Engineer: The target is an ABM domain-containing protein from Bacteria, and the binder is an antibody Fv, a heavy-chain and a light-chain variable domain. Residues are numbered sequentially along each chain.

Target sequence: MSKVILKGYIIASDFDLAAVKKELAIHILLTRQEEGCLVFEVSQDKKNMNRFNVYEEFTSQEAFNAHQQRLTNTEWGKISSQLKKYYKISDNN

Starting design: VH: QVQLVQSGAEVKKPGSSVKVSCKAFGGSIDDHEISWVRQAPGQGLEWMGRIIPLADLINYAQKFQGRVTLIADKSTNTAYMELSSLRSEDTAVYYCAGEDPFSSPNTLDIWGQGTMVTVSS VL: DIQMTQSPSSLSASVGDRVTITCRASQGKAYQFAWYQQKPEKAPKSLIYAASRLQSGVPSRFSGSGSGTDFTLTISSLQPEDFATYYCQQSYNNLFTFGGGTKVEIK

Predicted structure:
């Protein structure tokens, strides 16, 4: 089983910022309870309040895909679909 | 930074219920995980349960299942823990404690001051 | 349910001593493991999260290590303000569990 690592950031507009912070907080707490989640960290950038830095580790590609599927039906999934995201995904195959 | 302020000490009779409040300042309780932890005199910490209000998620420790109810009230920015069918061994300090999702994962970073509940005849 | 065995239950030490406290969990992952300090009449304070990461404002003499089921809190040089009770904690399967505590007393 190869661990999957996601690293990057999200940009939220000034208009969306409050809603993004709220829904992201919920998303973080729920994701940390997922069976295959090893690490799930999100921080608001100290120099750019519109940027959220993301680091994630999942036990497998299957766990990561299950996580992505869960997002599609959540409020976070709806809000984040319109945000600029800059991710790099890797695994240890 | 969120701060948690709890209701005052209570003295209760066996068989009754207690409802301890935990009011948040400097942020919304809806954005956080709120756990309840108790500590009997001279004893260790005992986790009772947690609530994530906006996810409608509540989990109870098996020992307290059926006797504890956790509530969050957004209109007053207050979480509550109600413990029913009180016994003398429920005498303890009750803490509310929160996880800030944007800081230390899986850790209770924010603690209320504690509420002493004494159960005696 | 996670079963947590924390040892020792108490110890006596002098200022400057190296102190080691251990915790064994029946299950879990390092990311979900934490250490707390509690002084008499006070709420607990978070020290270490994710097994080895220092909480903001915690002195570097505190360190955590371990993985799987065995975790250690170390105080490299005990200070007067470190006399307290220490608890390990694991979160797993939507449940939190505390160890029994280790009271660190002045010799």
């Amino acid at each position: 089983m190869s661990k999957v690592i996601l690293k990057g950031y999200i940009i939220a507009s000034d208009f969306d910022l409050a809603a993004v912070k709220k829904e992201l907080a919920i998303h973080i707490l729920l994701t940390r309870q997922e069976e295959g989640c090893l690490v799930f960290e999100v921080s608001q950038d100290k120099k750019n309040m519109n940027r959220f830095n993301v680091y994630e580790e999942f036990t497998s590609q299957e766990a990561f895909n299950a996580h992505q599927q869960r997002l599609t039906n959540t409020e976070w999934g709806k809000i984040s679909s319109q945000l600029k995201k800059y991710y790099k995904i890797s695994d240890n195959n | 930074q969120v701060q948690l302020v709890q209701s005052g000490a209570e003295v209760k009779k066996p068989g009754s219920s207690v409802k301890v409040s935990c009011k948040a300042f400097g942020g919304s309780i809806d954005d956080h995980e709120i756990s309840w932890v108790r500590q009997a005199p001279g004893q260790g910490l005992e986790w009772m349960g947690r609530i994530i209000p906006l996810a409608d998620l509540i989990n109870y420790a098996q020992k307290f299942q059926g006797r504890v109810t956790l509530i969050a009230d957004k209109s007053t920015n207050t979480a509550y823990m109600e413990l029913s069918s009180l016994r003398s061994e429920d005498t303890a300090v009750y803490y509310c404690a929160g996880e800030d999702p944007f800081s230390s994962p899986n850790t209770l970073d924010i603690w209320g001051q504690g509420t002493m509940v004494t159960v005696s005849s | 349910d996670i079963q947590m065995t924390q040892s020792p239950s108490s110890l006596s030490a002098s200022v400057g001593d190296r102190v080691t406290i251990t915790c064994r969990a029946s299950q879990g992952k390092a990311y979900q493991f934490a250490w707390y300090q509690q002084k008499p009449e006070k709420a607990p304070k978070s020290l270490i999260y994710a097994a080895s990461r220092l909480q903001s404002g915690v002195p570097s003499r505190f360190s955590g290590s371990g993985s799987g089921t065995d975790f250690t809190l170390t105080i490299s040089s005990l200070q007067p303000e470190d006399f307290a009770t220490y608890y390990c904690q694991q979160s797993y399967n939507n449940l939190f569990t505390f160890g029994g505590g280790t009271k660190v007393e002045i010799k």

How does this starting design sit on the target?

Analyst: It sits over a helix and the strands beside it. Heavy-chain Phe102, in CDR-H3, reaches a largely greasy patch of target Lys21, Leu24, Ala25, Ile28, Val42 and Phe52. Its neighbour Pro101 lies against Ala25, Ile28 and Leu29, and heavy-chain Glu99 forms a salt bridge with target Arg32. In CDR-H2, Ile52 and Leu54 cover more of the helix. On the light chain, Tyr31 meets target Leu38, Val39 and Phe40, while Arg53 pairs with Glu41. These structures are computed, and which way each substitution moves binding is likewise a computed prediction that no experiment has confirmed.

Engineer: The first candidate carries three heavy-chain substitutions: I29L in CDR-H1, plus P101L and P105E in CDR-H3. How does it compare with the start?

Analyst: Predicted affinity increases, so all three carry forward and this becomes the current lead. The gain is hard to pin on one residue. Leu101 touches the helix more lightly than Pro101 did, Glu105 gives up the contact with target Arg32, and residue 29 has no steady contact either way. The whole pose shifts, however, and heavy-chain Asp31 now forms a salt bridge with target Lys21, which may help.

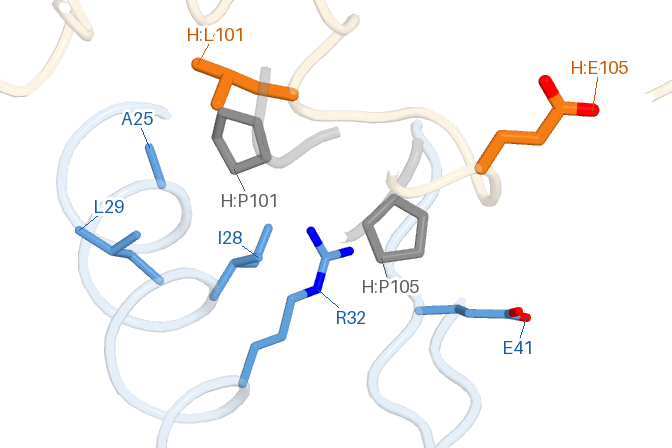
Close-up of heavy-chain P101L and P105E, with old side chains gray, new ones orange, and target Ala25, Ile28, Leu29, Arg32 and Glu41 blue. Each close-up shows one of several predicted models, with close polar atoms joined by dashes; the text counts only contacts that most of the models share.

Engineer: Next come heavy-chain D31P, in CDR-H1, and light-chain R53K, in CDR-L2. What happens?

Analyst: The candidate scores level with the current lead, which stays in place. Pro31 has no charge and loses the salt bridge to target Lys21. Light-chain Lys53 keeps the positive charge and still pairs with target Glu41. Light-chain Tyr31 also gains packing on Leu38 and Phe40, which perhaps offsets the lost bridge.

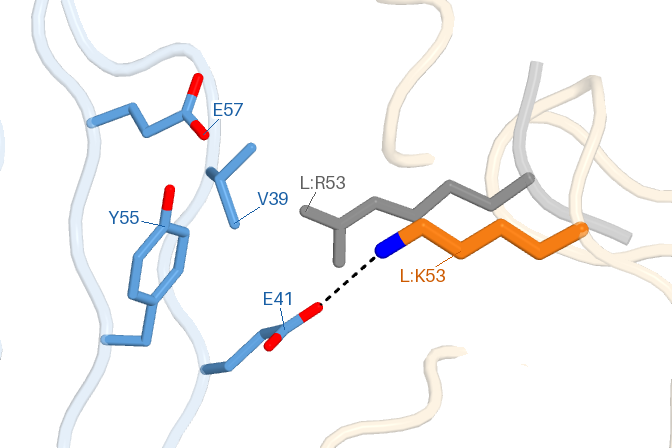
Close-up of light-chain R53K, with target Val39, Glu41, Tyr55 and Glu57.

Engineer: Now three neighbours in CDR-H3 change together on the heavy chain: L101D, F102Y and S104K.

Analyst: This one is far less likely to bind, by the model, and is set aside. The prediction no longer places the loop reliably, so its new contacts can't be read. In the current lead, Leu101 brushes Ala25, Ile28 and Val42, while Phe102 fills the patch around Leu24 and Phe52. A charged Asp101 probably suits those greasy neighbours poorly, but the three substitutions can't be separated here.

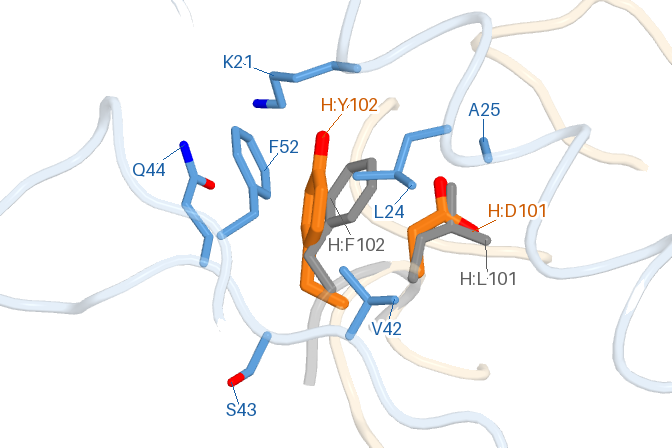
Close-up of heavy-chain F102Y and L101D, the variant laid onto the earlier design's pose, with target Lys21, Leu24, Ala25, Val42, Ser43, Gln44 and Phe52.

Engineer: What about heavy-chain F102S with S103W, which moves the aromatic ring one position along CDR-H3?

Analyst: The calculation strongly disfavors it, and the current lead stands. Ser102 keeps the backbone hydrogen bond to target Gln44 but loses all the packing on Lys21, Leu24, Ile28 and Phe52. Trp103 packs on Ser43 and Lys46 instead. The likely reason is that the new ring lands on polar residues and leaves the greasy patch unfilled.

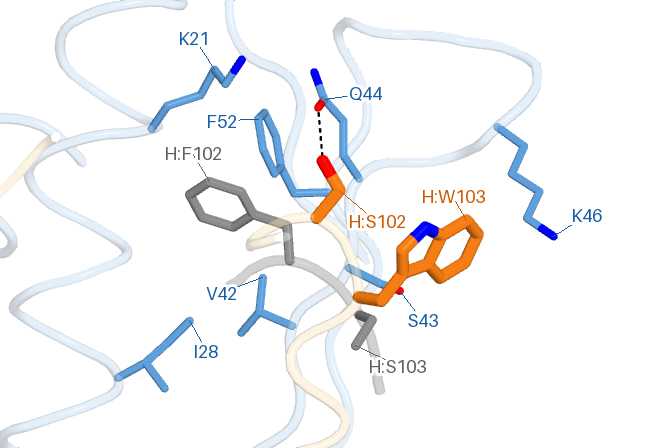
Close-up of heavy-chain F102S and S103W, with target Lys21, Ile28, Val42, Ser43, Gln44, Lys46 and Phe52.

Engineer: Then F102Y with S104P, both on the heavy chain?

Analyst: No real change is predicted, so neither is adopted. Tyr102 holds the same patch as Phe102, adds Ser43, and its side chain hydrogen-bonds to the backbone of Lys21. Pro104 loses the light touch Ser104 has on Glu41, Val42 and Ser43. Since Tyr keeps the aromatic ring, it plausibly does the same job as Phe.

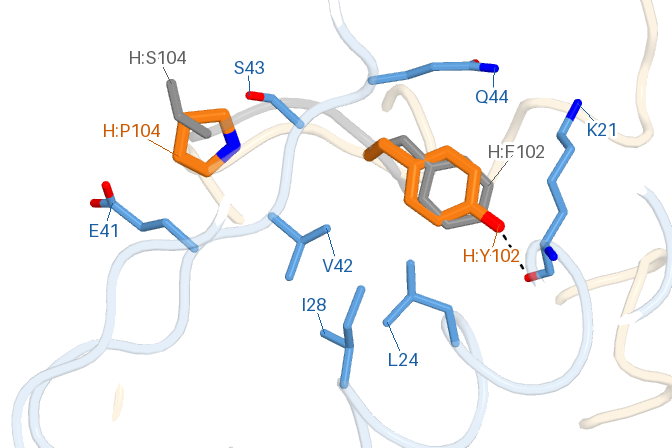
Close-up of heavy-chain F102Y and S104P, with target Lys21, Leu24, Ile28, Glu41, Val42, Ser43 and Gln44.

Engineer: Heavy-chain L101Y goes in alongside light-chain Y92W, in CDR-L3. Does that pair hold up?

Analyst: It is predicted to destabilize the complex, and the current lead stays. Tyr101 packs on target Ala25 but no longer reaches Ile28 or Val42. Trp92 loses the slight contact Tyr92 has with target Gln33. Either residue could be responsible; a larger ring at 101 may simply fit less well.

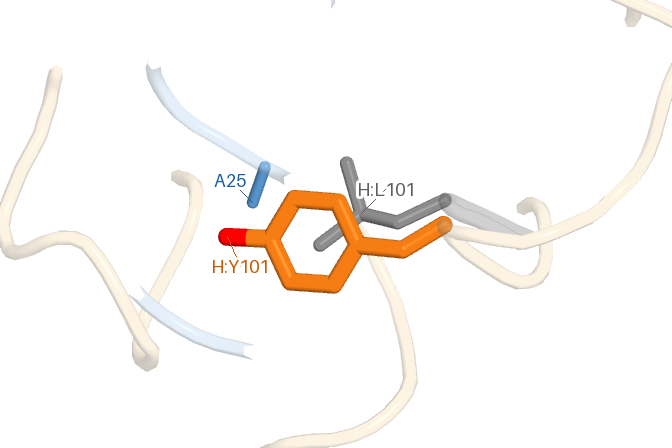
Close-up of heavy-chain L101Y, with target Ala25.

Engineer: Heavy-chain D31E and light-chain Y92V come next.

Analyst: The result is a tie with the current lead, and nothing is carried forward. Glu31 is one carbon longer than Asp31 but has the same charge, and it keeps the salt bridge to target Lys21. Val92 gives up only the faint contact with Gln33.

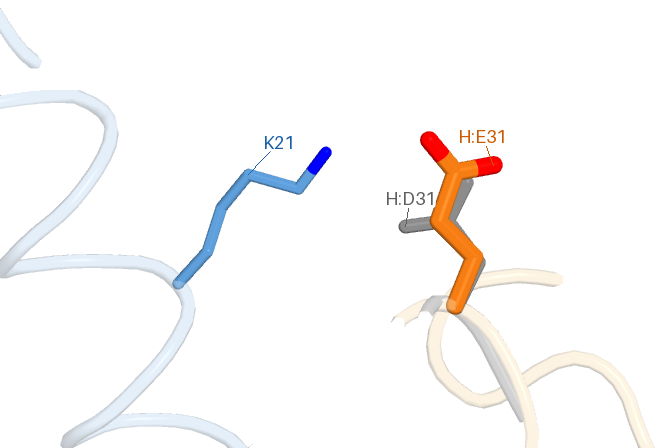
Close-up of heavy-chain D31E, with target Lys21.

Engineer: Three changes now: heavy-chain A55D in CDR-H2, light-chain Y31S in CDR-L1 and light-chain N94Q in CDR-L3.

Analyst: Predicted affinity decreases, and the candidate is dropped. Asp55 still packs on target Ile26 but brings a negative charge close to target Glu23, a probable source of repulsion. Ser31 keeps only a slight contact with Arg32, losing Cys37 and Leu38. Gln94 swaps a backbone hydrogen bond to Gln33 for packing on Leu30. How much each contributes is unknown.

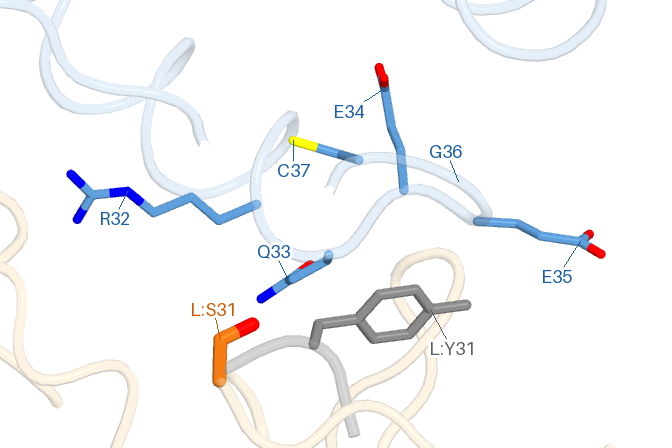
Close-up of light-chain Y31S, with target Arg32, Gln33, Glu34, Glu35, Gly36 and Cys37.

Engineer: Heavy-chain L54I, in CDR-H2, is paired with S104P in CDR-H3. Where does that land?

Analyst: It scores above the current lead and replaces it, so both substitutions carry forward. The contacts don't explain why. Ile54 packs on target Lys21 and Lys22 just as Leu54 did, and Pro104 makes the same light contacts as Ser104. Light-chain Tyr31 gains packing on Phe40, while heavy-chain Phe102 loses Ile28.

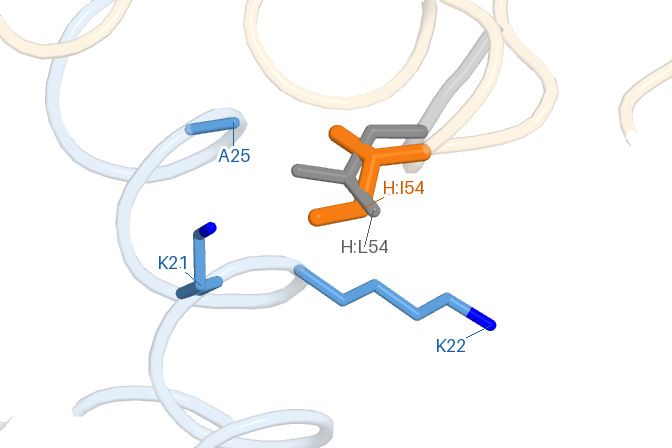
Close-up of heavy-chain L54I, with target Lys21, Lys22 and Ala25.

Engineer: On the light chain, Q32L in CDR-L1 and N93G in CDR-L3?

Analyst: This pair is favored by the calculation and becomes the current lead. Leu32 packs on target Arg32, which Gln32 only grazes, and Gly93 makes a backbone hydrogen bond to target Gln33 where Asn93 has just a slight contact. Both changes add contact, a plausible reason for the gain, though their shares can't be divided.

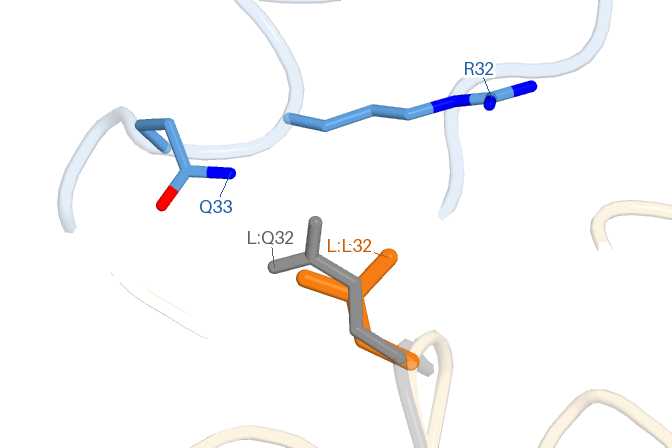
Close-up of light-chain Q32L, with target Arg32 and Gln33.

Engineer: Try heavy-chain A55I with light-chain Y31E.

Analyst: The pair is less likely to bind, by the model, so the current lead remains. Ile55 extends its packing from Ile26 to Lys22. Light-chain Tyr31, by contrast, packs on Arg32, Leu38, Val39, Phe40 and Glu41 and hydrogen-bonds to Arg32 and the backbone of Phe40; Glu31 keeps only the packing on Leu38. Losing that aromatic surface is the likelier problem, but this candidate alone can't prove it.

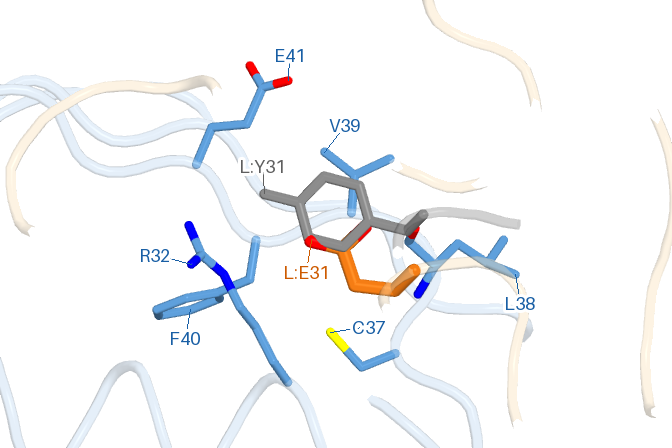
Close-up of light-chain Y31E, with target Arg32, Cys37, Leu38, Val39, Phe40 and Glu41.

Engineer: And heavy-chain I52F, in CDR-H2, with light-chain Y92E?

Analyst: It scores below the current lead and goes no further. The listed contacts give no clear cause: Phe52 still packs on target Leu29, Glu92 still grazes Gln33, and light-chain Asn94 even gains packing on Gln33.

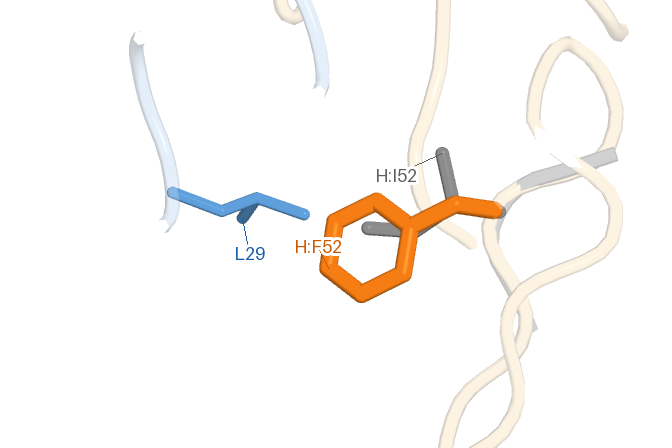
Close-up of heavy-chain I52F, with target Leu29.

Engineer: Heavy-chain A55I and N106I are now combined with light-chain Y31E.

Analyst: The model predicts weaker binding, and the current lead is unchanged. Ile106 packs on target Arg32, where Asn106 only brushes it, and Ile55 again covers Lys22 and Ile26. Glu31 again keeps just Leu38 out of Tyr31's wide set of contacts.

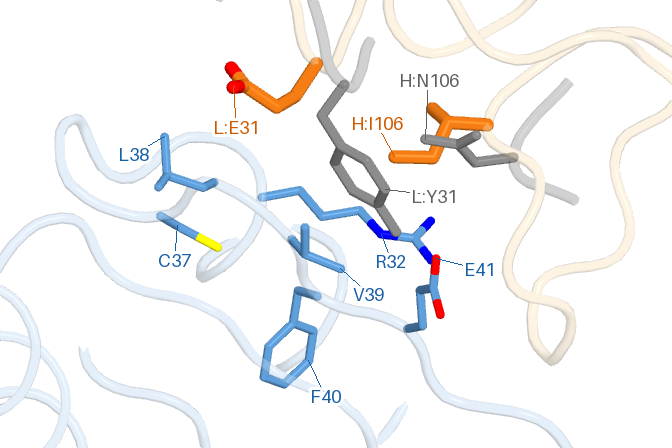
Close-up of light-chain Y31E and heavy-chain N106I, with target Arg32, Cys37, Leu38, Val39, Phe40 and Glu41.

Engineer: What if heavy-chain E99I joins N106I, both in CDR-H3?

Analyst: The two designs come out about even, so the current lead keeps its place. Ile99 can't carry the charge that pairs Glu99 with target Arg32, and that salt bridge disappears. Ile106 packs on the same arginine, which may compensate.

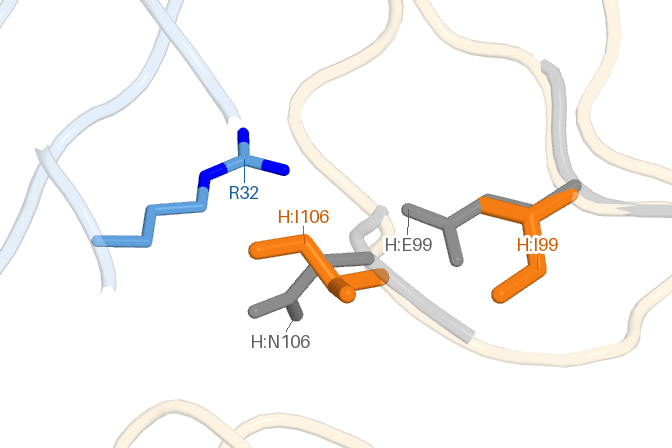
Close-up of heavy-chain N106I and E99I, with target Arg32.

Engineer: And heavy-chain A55I with N106I, leaving light-chain Tyr31 intact?

Analyst: Predicted affinity is essentially unchanged, and neither substitution is adopted. Ile55 and Ile106 add packing on Lys22 and Arg32, but the Glu99 salt bridge, the Leu32 packing and the Gly93 hydrogen bond drop out. The comparison is useful: adding Y31E to this same pair gives a worse prediction, so that loss traces to Glu31.

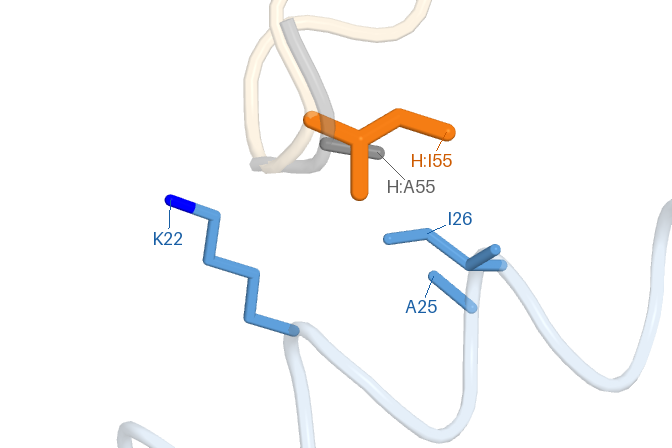
Close-up of heavy-chain A55I, with target Lys22, Ala25 and Ile26.

Engineer: Heavy-chain S103F with light-chain Y31T?

Analyst: The complex is predicted to be strongly destabilized, and the candidate is rejected. Thr31 makes no steady contact with the target, so everything Tyr31 does is gone. Phe103 packs on Lys46, while the Glu99 salt bridge and Phe102's packing on Phe52 are lost. Thr is probably too small to replace the tyrosine, though Phe103 may also contribute.

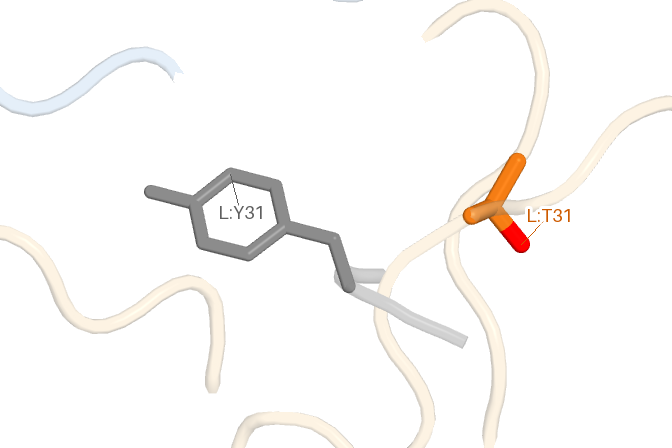
Close-up of light-chain Y31T, the old binder laid onto the new pose, with no target residue close enough to be drawn.

Engineer: Heavy-chain L101W with light-chain G93S?

Analyst: It scores far below the current lead, which therefore stands. Trp101 actually packs more firmly on the helix, at Ile28 and Leu29, and Ser93 keeps the backbone hydrogen bond to Gln33. Light-chain Leu32 loses its packing on Arg32. Trp101's bulk may disturb the surrounding fit, but the contacts don't settle it.

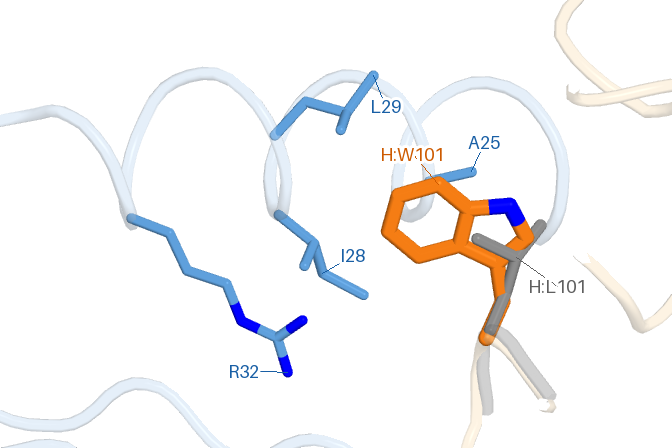
Close-up of heavy-chain L101W, with target Ala25, Ile28, Leu29 and Arg32.

Engineer: Which design is the overall best, then?

Analyst: The one holding heavy-chain I29L, L54I, P101L, S104P and P105E with light-chain Q32L and N93G. Its predicted affinity is far above the starting design's.

Final design: VH: QVQLVQSGAEVKKPGSSVKVSCKAFGGSLDDHEISWVRQAPGQGLEWMGRIIPIADLINYAQKFQGRVTLIADKSTNTAYMELSSLRSEDTAVYYCAGEDLFSPENTLDIWGQGTMVTVSS VL: DIQMTQSPSSLSASVGDRVTITCRASQGKAYLFAWYQQKPEKAPKSLIYAASRLQSGVPSRFSGSGSGTDFTLTISSLQPEDFATYYCQQSYGNLFTFGGGTKVEIK

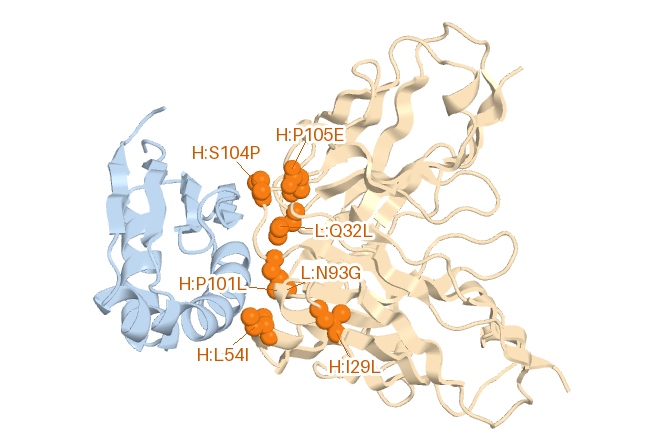
The whole final complex, target pale blue and binder pale orange, with side chains that differ from the start as orange spheres.

Engineer: So what does this target want from a binder?

Analyst: The predictions favor an aromatic residue at two positions. Light-chain 31 wants Tyr against Arg32 and the Leu38 to Glu41 strand: Glu is worse in a direct comparison, and Ser and Thr appear only in losing candidates. Heavy-chain 102 wants Phe or Tyr in the patch around Lys21, Leu24 and Phe52; Ser fails there, though alongside S103W.

At heavy-chain 101, Leu is the safest choice, since Asp, Tyr and Trp all sit in losing candidates, always with companions. Heavy-chain 103 seems best kept small, with the same caution about Trp and Phe. On the helix, heavy-chain 54 suits Leu or Ile, and 55 accepts Ala or Ile, while Asp near Glu23 looks risky.

Charge should complement the target: Arg or Lys at light-chain 53 faces Glu41, and Asp or Glu at heavy-chain 31 faces Lys21. Neither salt bridge to the helix looks indispensable, because candidates lacking the one from heavy-chain 31 or 99 can still tie. Around Arg32, light-chain Leu32 and Gly93 are worth keeping as a pair, their separate effects unresolved.